# Reading a nanobody interface, edit by edit

The target is an AraC effector-binding domain-containing protein.

Target sequence, possibly a single domain of the protein: MSYLLQIVEAEEQPVLSVKTTTSIRDMPDVVGRVYGSIVNHIVQKGGKPIGPAFIAYYNMDMENLIVEIGFPIAGEIEGKGEIVSRSIPAGKRATGFHKGPYGEIGPVYEQLTKFVSEKGYEPTGVVYEYYYNSPNEVSESELLTKIEFLLK

Starting nanobody, numbered sequentially rather than by an antibody scheme: DVQLVESGGGLVQPGGSLRLSCAASGFTLYGDAMGWFRQAPGKEREFIGAIGRFSGFTYYADSEQGRFTISRDNSKNTLYLQMNSLRPEDTAVYYCAKFKYIFDNIEKPEGYDYWGQGTLVTVSS

Predicted complex (target, then binder):
Amino acid sequence: MSYLLQIVEAEEQPVLSVKTTTSIRDMPDVVGRVYGSIVNHIVQKGGKPIGPAFIAYYNMDMENLIVEIGFPIAGEIEGKGEIVSRSIPAGKRATGFHKGPYGEIGPVYEQLTKFVSEKGYEPTGVVYEYYYNSPNEVSESELLTKIEFLLK
Amino acid sequence: DVQLVESGGGLVQPGGSLRLSCAASGFTLYGDAMGWFRQAPGKEREFIGAIGRFSGFTYYADSEQGRFTISRDNSKNTLYLQMNSLRPEDTAVYYCAKFKYIFDNIEKPEGYDYWGQGTLVTVSS
């Protein structure tokens, strides 16, 4: 079982991120550019990310995706250009893990949706995905992704 | 074992309509983005459009002229392509496919990891 479904109460988490509207067609290029830009900025400020790269989804409209792409940081690091310094809000989250190819992530979402409903919580509609490694580092069977639904 | 099976193809006159179906098994359509492609004789597979996870927002190729509509019925685990105002140029084998993930190109066949066998649509005048 690779899901580890939980309800957690999370503290505020500082991040550096870019929030943008883009299409699904452009997402691979946007994500690659933004991750590179943020990592370079963090290194230039003498820091490093304290956790995995993430993508937050604020909607699912593939022509006008509203996404936020970023990295968690330990303390405040000032933004630059489109990179903003902000925090992921404190509150309840439903979390699950997927180990395997990204294309097989659907069951975790399905199980999380059922889990949230069975526990009597209501999602806000904001979903975070955290990528603990990449295809450049491991085989597809070892990819590790955390999914978090922000709860009301 | 993921399986996709298209149906609903056939012979239709220009100006006619067809609805293609894509029955999925081995996974739930709700949690995955799905695409429709077509391949005319001697040509490469051409992206038509896709439907997203959960809410089912649709995305169409820039060349799409509003004649085709993608939908799904989650209770039947079935994806649909409604084709209207058909033209002889629409003659092709039509495929449904399962999109890999957001890091892949949704408009390219290489972005998809599972394919149906296809269903032939012939628009004859």

Every structure and binding outcome here was computed, and nothing was measured.

## CDR2 and the target's Met60 loop

The first trial made the edit p.Phe57Tyr in CDR2, the binder's second recognition loop, where Phe57 rested against target Met60 and Asp61. Set against the starting design, the variant was predicted to be an equivalent binder. Tyrosine touched the same two residues, so its extra hydroxyl apparently added little. The start remained the reference, meaning the best design so far.

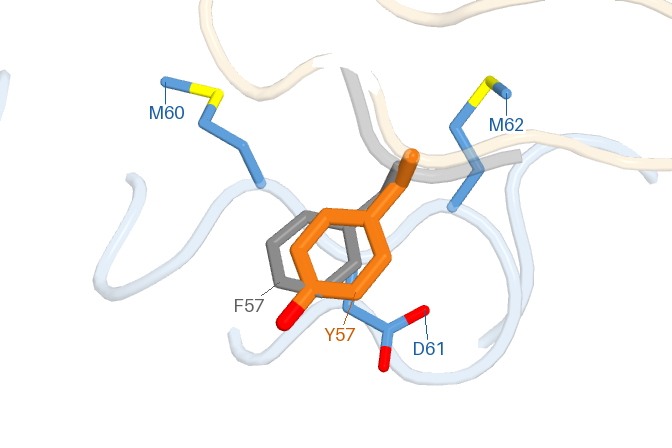
The p.Phe57Tyr edit, with the old side chain in gray, the new one in orange, and target Met60, Asp61 and Met62 in blue. Each close-up shows one of several predicted models, with close polar atoms joined by dashes; only those that persist from model to model count as bonds in the text.

Next, p.Tyr59Phe removed the hydroxyl from a CDR2 ring that lay against target Ile24 and Met62. In the model, this edit seemed unfavorable to binding, and it was dropped. The variant could not be placed reliably on the target, so although the hydroxyl appears to matter, its role is unclear.

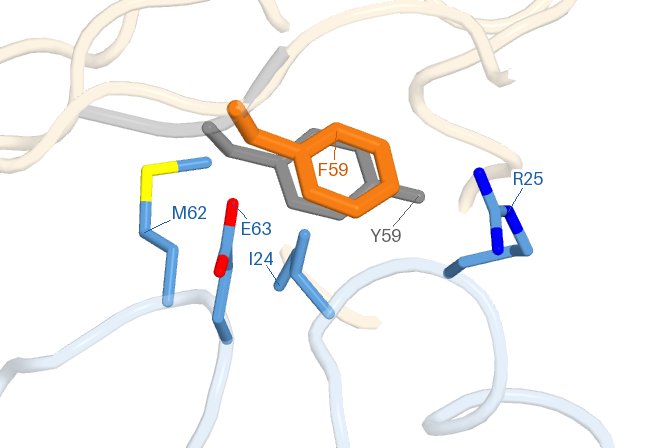
The p.Tyr59Phe edit beside target Ile24, Arg25, Met62 and Glu63.

## Around the target's Tyr109 helix

One trial combined p.Gly31Tyr in CDR1, p.Phe57Tyr in CDR2 and p.Tyr101Ser in CDR3. Binder Gly31 only grazed target Gly106, and Phe57 lay on target Met60 and Asp61. Binder Tyr101 touched target Tyr102, Ile105 and Glu129, hydrogen bonding to the last. The bottom line on the trio was greatly improved predicted binding, and all three edits entered the reference.

Tyr31 now covered target Gly106, Tyr109 and Glu110, although binder Thr28 stopped packing against that glutamate. Tyr57 kept its predecessor's partners, while Ser101 retained only target Tyr102. A broad ring on the helix, where there had been no side chain, is a plausible source of the gain, but this trial alone could not divide the credit.

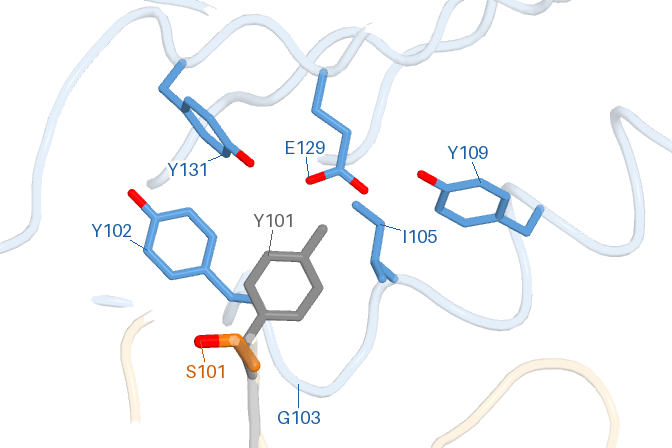
The p.Tyr101Ser edit among target Tyr102, Ile105, Glu129 and their neighbors.

The edit p.Tyr31Arg then replaced the ring lying on target Gly106, Tyr109 and Glu110 with a flexible, positively charged chain. Compared with the reference, this variant was computed to be a far weaker binder, and Tyr31 stayed. Arginine reached target Gly106 and Glu110 but missed Tyr109, while binder Tyr59 gained a hydrogen bond to target Arg25. Placing an opposite charge near the glutamate was apparently no substitute for aromatic packing.

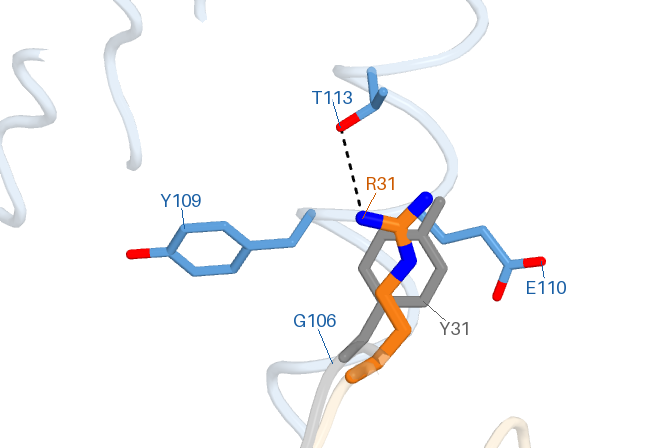
The p.Tyr31Arg edit facing target Gly106, Tyr109, Glu110 and Thr113.

## CDR3 and the target's strands

In CDR3, p.Phe103Pro removed a ring that nestled among target Val31, Ile55, Tyr102 and Tyr131. Placed in the reference, the edit appeared highly unfavorable to predicted binding and was discarded. No dependable model of the complex emerged. Proline probably could not fill this hydrophobic site, and its constrained backbone may also have bent the loop.

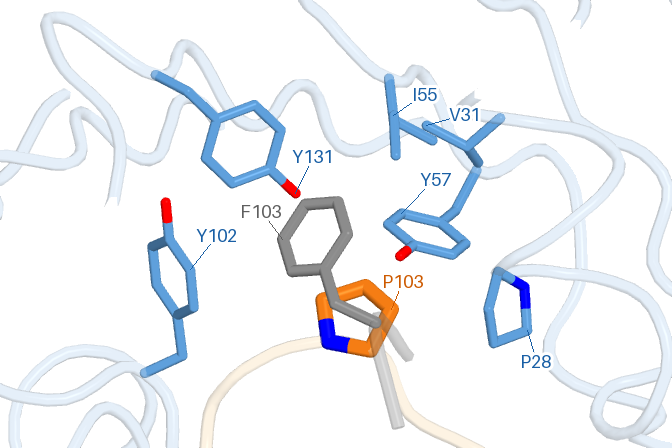
The p.Phe103Pro variant laid onto the earlier design's pose, near target Val31, Ile55, Tyr102 and Tyr131.

## Around target Ile24, Met62 and Gly103

The edit p.Thr58Ile changed a CDR2 residue that only brushed target Met62 and Glu63. The computed verdict was poorer binding, so threonine stayed. Isoleucine kept just the faint touch on Glu63. Elsewhere, binder Ile106 picked up target Met62, and binder Phe103 lost target Val31. These small shifts do not clearly explain the decline.

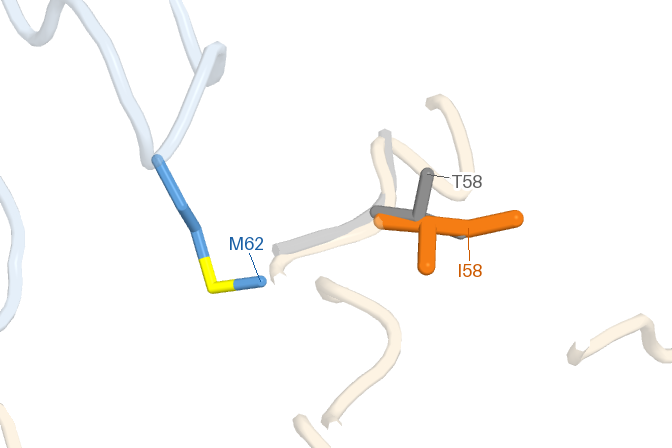
The p.Thr58Ile edit next to target Met62.

With p.Ile106Phe, a ring replaced the CDR3 isoleucine that leaned on target Ile24. Against the reference, the variant was predicted to bind much more weakly and was set aside. Phe106 reached target Ile24, Arg25 and Met62, but binder Tyr59 lost both Ile24 and Met62, and binder Arg53 lost target Tyr109. The larger side chain seems to have won its contacts by displacing others.

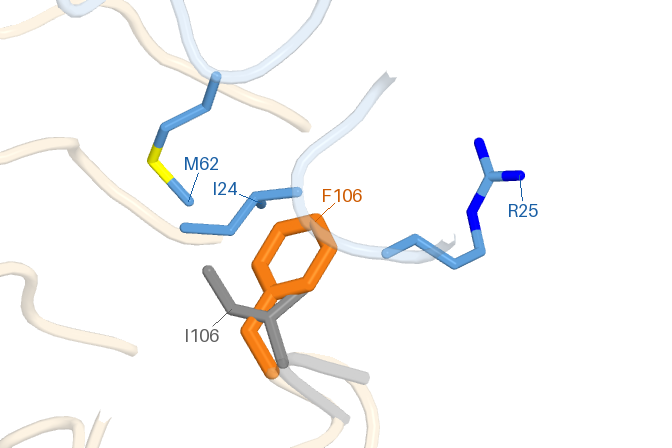
The p.Ile106Phe edit with target Ile24, Arg25 and Met62.

At the base of CDR3, p.Lys98Thr shortened a side chain that hydrogen bonded to the backbone of target Gly103. This edit looked detrimental to modelled binding and was not kept. Threonine made no lasting contact with the target, probably for lack of reach. A new hydrogen bond from binder Tyr114 to target Glu104 evidently did not make up the difference.

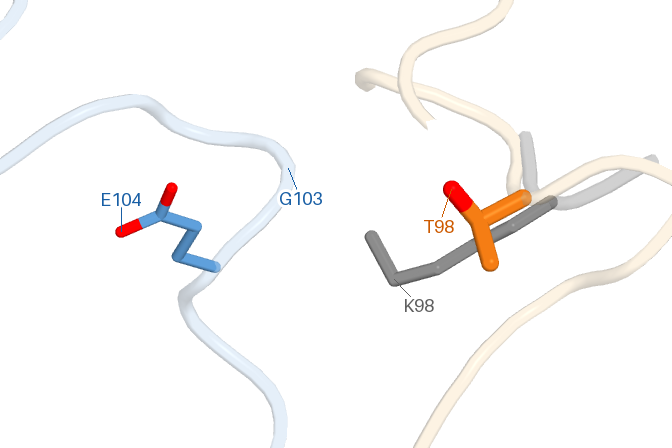
The p.Lys98Thr edit near target Gly103 and Glu104.

The edit p.Ala50Trp put the largest side chain at a CDR2 position that had scarcely reached target Met62. The upshot was far poorer predicted binding, and alanine remained. Tryptophan pressed against target Ile24 and Met62. Binder Tyr57 also gained Met62, binder Tyr114 hydrogen bonded to target Glu104, and binder Phe99 lost Ile24. Crowding may be responsible, though the contacts alone do not account for so large a drop.

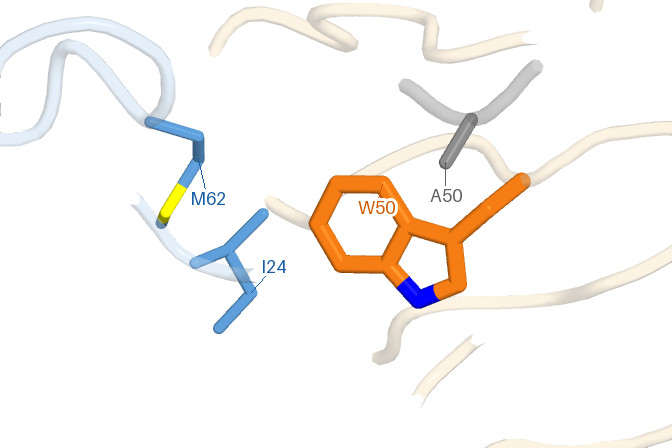
The p.Ala50Trp edit beside target Ile24 and Met62.

Next came p.Tyr59Arg, at the CDR2 tyrosine that by now touched target Ile24, Met62 and Glu63. The variant was modelled as a weaker binder than the reference and was left behind. Arginine formed a salt bridge with target Glu63, but it gave up Ile24 and Met62 and lay against the target's positive Arg25. Lost hydrophobic packing and charge repulsion probably outweighed the new pairing.

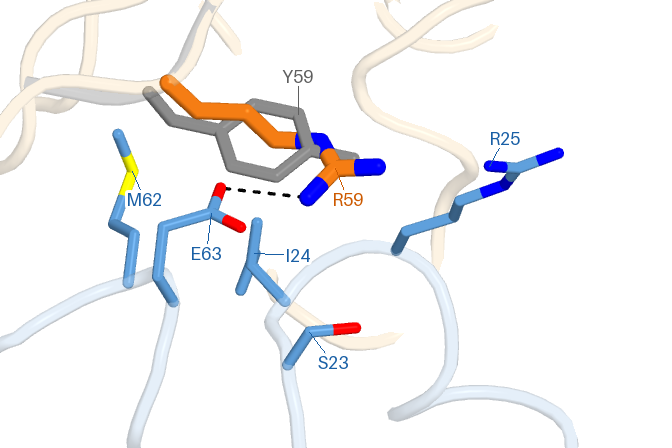
The p.Tyr59Arg edit among target Ile24, Arg25, Met62 and Glu63.

In CDR1, p.Ala33Ile enlarged a residue that had no consistent contact with the target. The edit appeared favorable to predicted binding and joined the reference. Ile33 packed against target Met62, suggesting that a moderate hydrophobic extension filled spare room. Other contacts shifted too: binder Tyr31 gained target Thr113, and binder Ile106 gained target Arg25. Binder Arg53 lost its salt bridge to target Glu129, while binder Phe99 and Ile102 parted from target Ile24 and Tyr57, respectively.

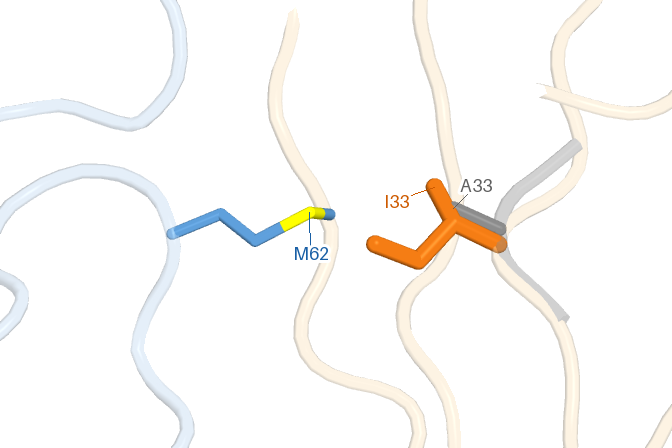
The p.Ala33Ile edit alongside target Met62.

## Between target Met60 and Tyr109

The edit p.Phe54Met replaced a CDR2 ring that spanned target Met60 and Tyr109. The bottom line was improved computed binding, and Met54 was carried forward. Methionine kept both partners, and neighboring binder Ser55 now touched Met60 as well. A flexible hydrophobic chain may have let the loop settle more snugly than a rigid ring did.

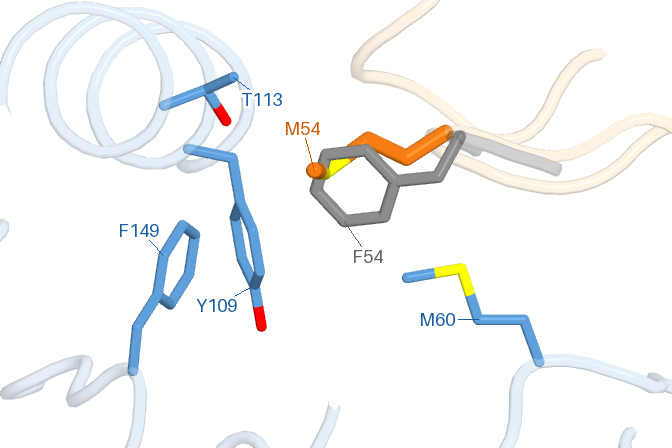
The p.Phe54Met edit with target Met60, Tyr109, Thr113 and Phe149.

With p.Tyr57Phe, the binder residue on target Met60 and Asp61 returned to its starting identity. This variant was predicted to bind about as well as the reference, which kept its tyrosine. The contacts were unchanged, again suggesting that the hydroxyl contributed little here.

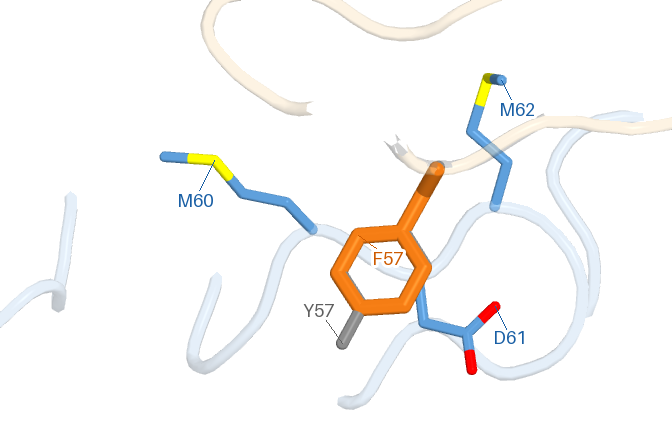
The p.Tyr57Phe edit by target Met60, Asp61 and Met62.

Another trial combined p.Tyr31Gly, p.Met54Tyr and p.Tyr57Met. Binder Tyr31 had covered target Gly106, Tyr109, Glu110 and Thr113, Met54 had touched target Met60 and Tyr109, and binder Tyr57 had rested on target Met60 and Asp61. Together the edits seemed unfavorable to modelled binding, and none was adopted.

Gly31 merely skimmed target Gly106 and Tyr109, and Met57 held only target Asp61. Tyr54 kept both partners and added a hydrogen bond to target Thr113, while binder Tyr30 gained target Glu110 and Thr113. Binder Ser55 and Ile102 lost target Met60 and Met27, respectively. The new helix contacts may have cushioned the removal of Tyr31, but the individual effects cannot be separated.

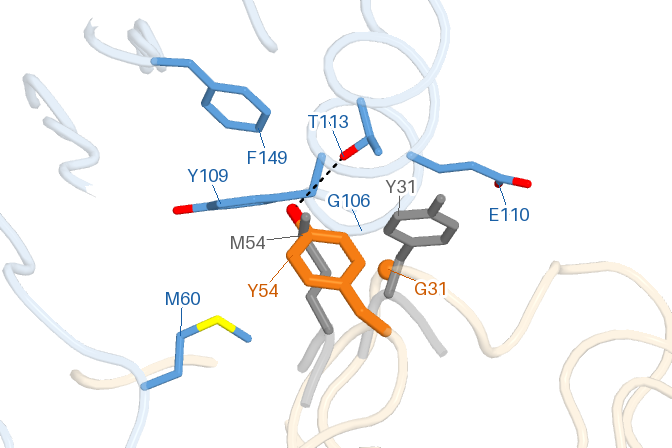
The p.Met54Tyr and p.Tyr31Gly edits near target Met60, Gly106, Tyr109, Glu110 and Thr113.

## The flanks of CDR3

The edits p.Lys100Gln, p.Ile106Glu and p.Tyr114Asn were tried together. Binder Ile106 sat against target Ile24 and Arg25. The other two were peripheral, with Lys100 grazing target Tyr102 and Gly103, and Tyr114 grazing target Glu104. The net result was much poorer predicted binding, and the reference stood.

Gln100 made a backbone-to-backbone hydrogen bond with target Gly103, and Asn114 had no stable target contact. Glu106 still touched target Ile24 and Arg25, hydrogen bonding to the latter's backbone. Partly burying a charge against hydrophobic Ile24 could have been costly, although the other edits may share the blame.

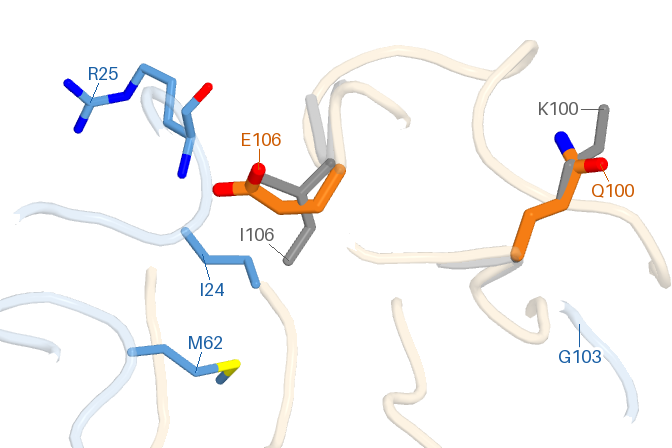
The p.Ile106Glu and p.Lys100Gln edits with target Ile24, Arg25, Met62 and Gly103.

## CDR1 over target Gly106

The edit p.Tyr31Gln substituted an amide for the ring covering target Gly106, Tyr109, Glu110 and Thr113. Beside the reference, the variant was predicted to be a far weaker binder and was rejected. Glutamine touched target Gly106, Pro107 and Glu110 and hydrogen bonded to Glu110, but binder Thr28 lost its own bond to that residue. Binder Met54 and Ile102 also lost target Met60 and Met27, respectively. Like arginine, glutamine missed target Tyr109, which supports the idea that ring packing matters here.

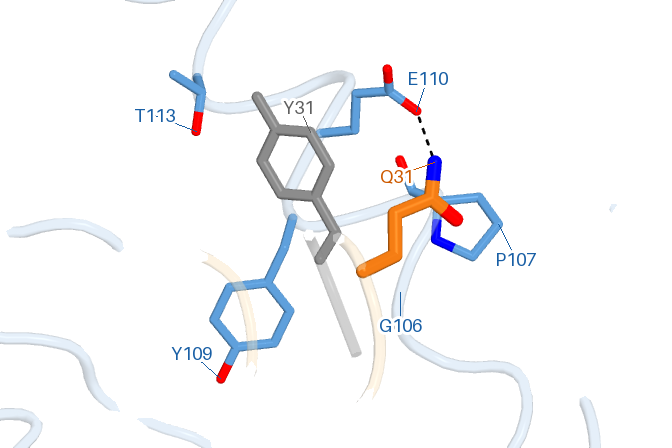
The p.Tyr31Gln edit facing target Gly106, Pro107, Tyr109, Glu110 and Thr113.

Next door, p.Asp32Ser removed a negative charge that lightly touched target Gly103 and Gly106. The edit seemed inconsequential for predicted binding, and Asp32 stayed. Serine made no persistent target contact, consistent with a position that contributed little to the interface.

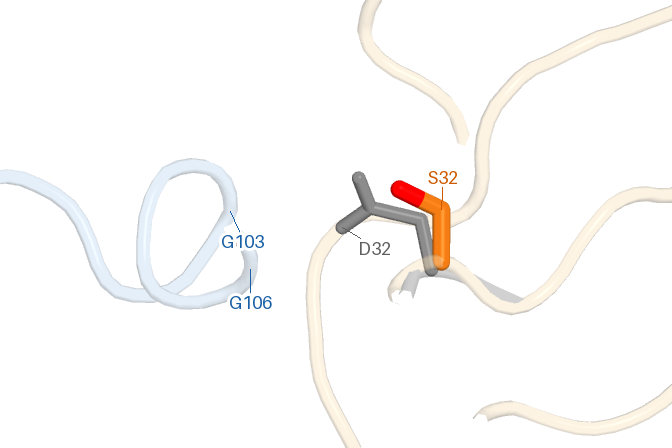
The p.Asp32Ser edit near target Gly103 and Gly106.

## The whole interface

The best design carried p.Gly31Tyr, p.Ala33Ile, p.Phe54Met, p.Phe57Tyr and p.Tyr101Ser. It was predicted to bind far better than the start, with a confidently modelled interface.

Its sequence: DVQLVESGGGLVQPGGSLRLSCAASGFTLYYDIMGWFRQAPGKEREFIGAIGRMSGYTYYADSEQGRFTISRDNSKNTLYLQMNSLRPEDTAVYYCAKFKSIFDNIEKPEGYDYWGQGTLVTVSS

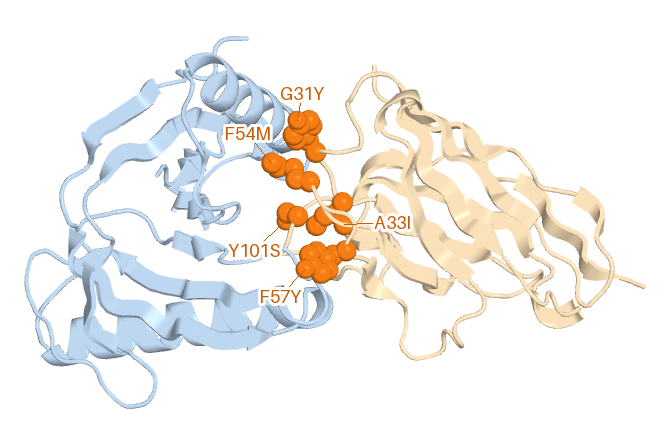
The final complex, with the target in pale blue, the binder in pale orange, and side chains that differ from the start as orange spheres.

The predictions favor a binder that lays well-fitted aromatic and hydrophobic side chains on this target. The clearest cases are binder Tyr31 on the target's Tyr109 helix, Phe103 against target Tyr102 and Tyr131, and Ile106 against target Ile24. Around the target's Met60 and Met62, they favor isoleucine at binder position 33, methionine at 54 and tyrosine at 59, with either phenylalanine or tyrosine at 57. They also favor the long reach of binder Lys98 to the backbone of target Gly103. Binder Asp62 and Glu107 formed salt bridges with target Arg25, but neither was varied, and Ser101 was never tested alone.

The predictions argue against bulky rings at binder positions 50 and 106, flexible polar replacements at 31 and 59, isoleucine at 58 and proline at 103. An added contact, hydrogen bond or salt bridge often came with weaker predicted binding, so each is best judged together with the packing it displaces.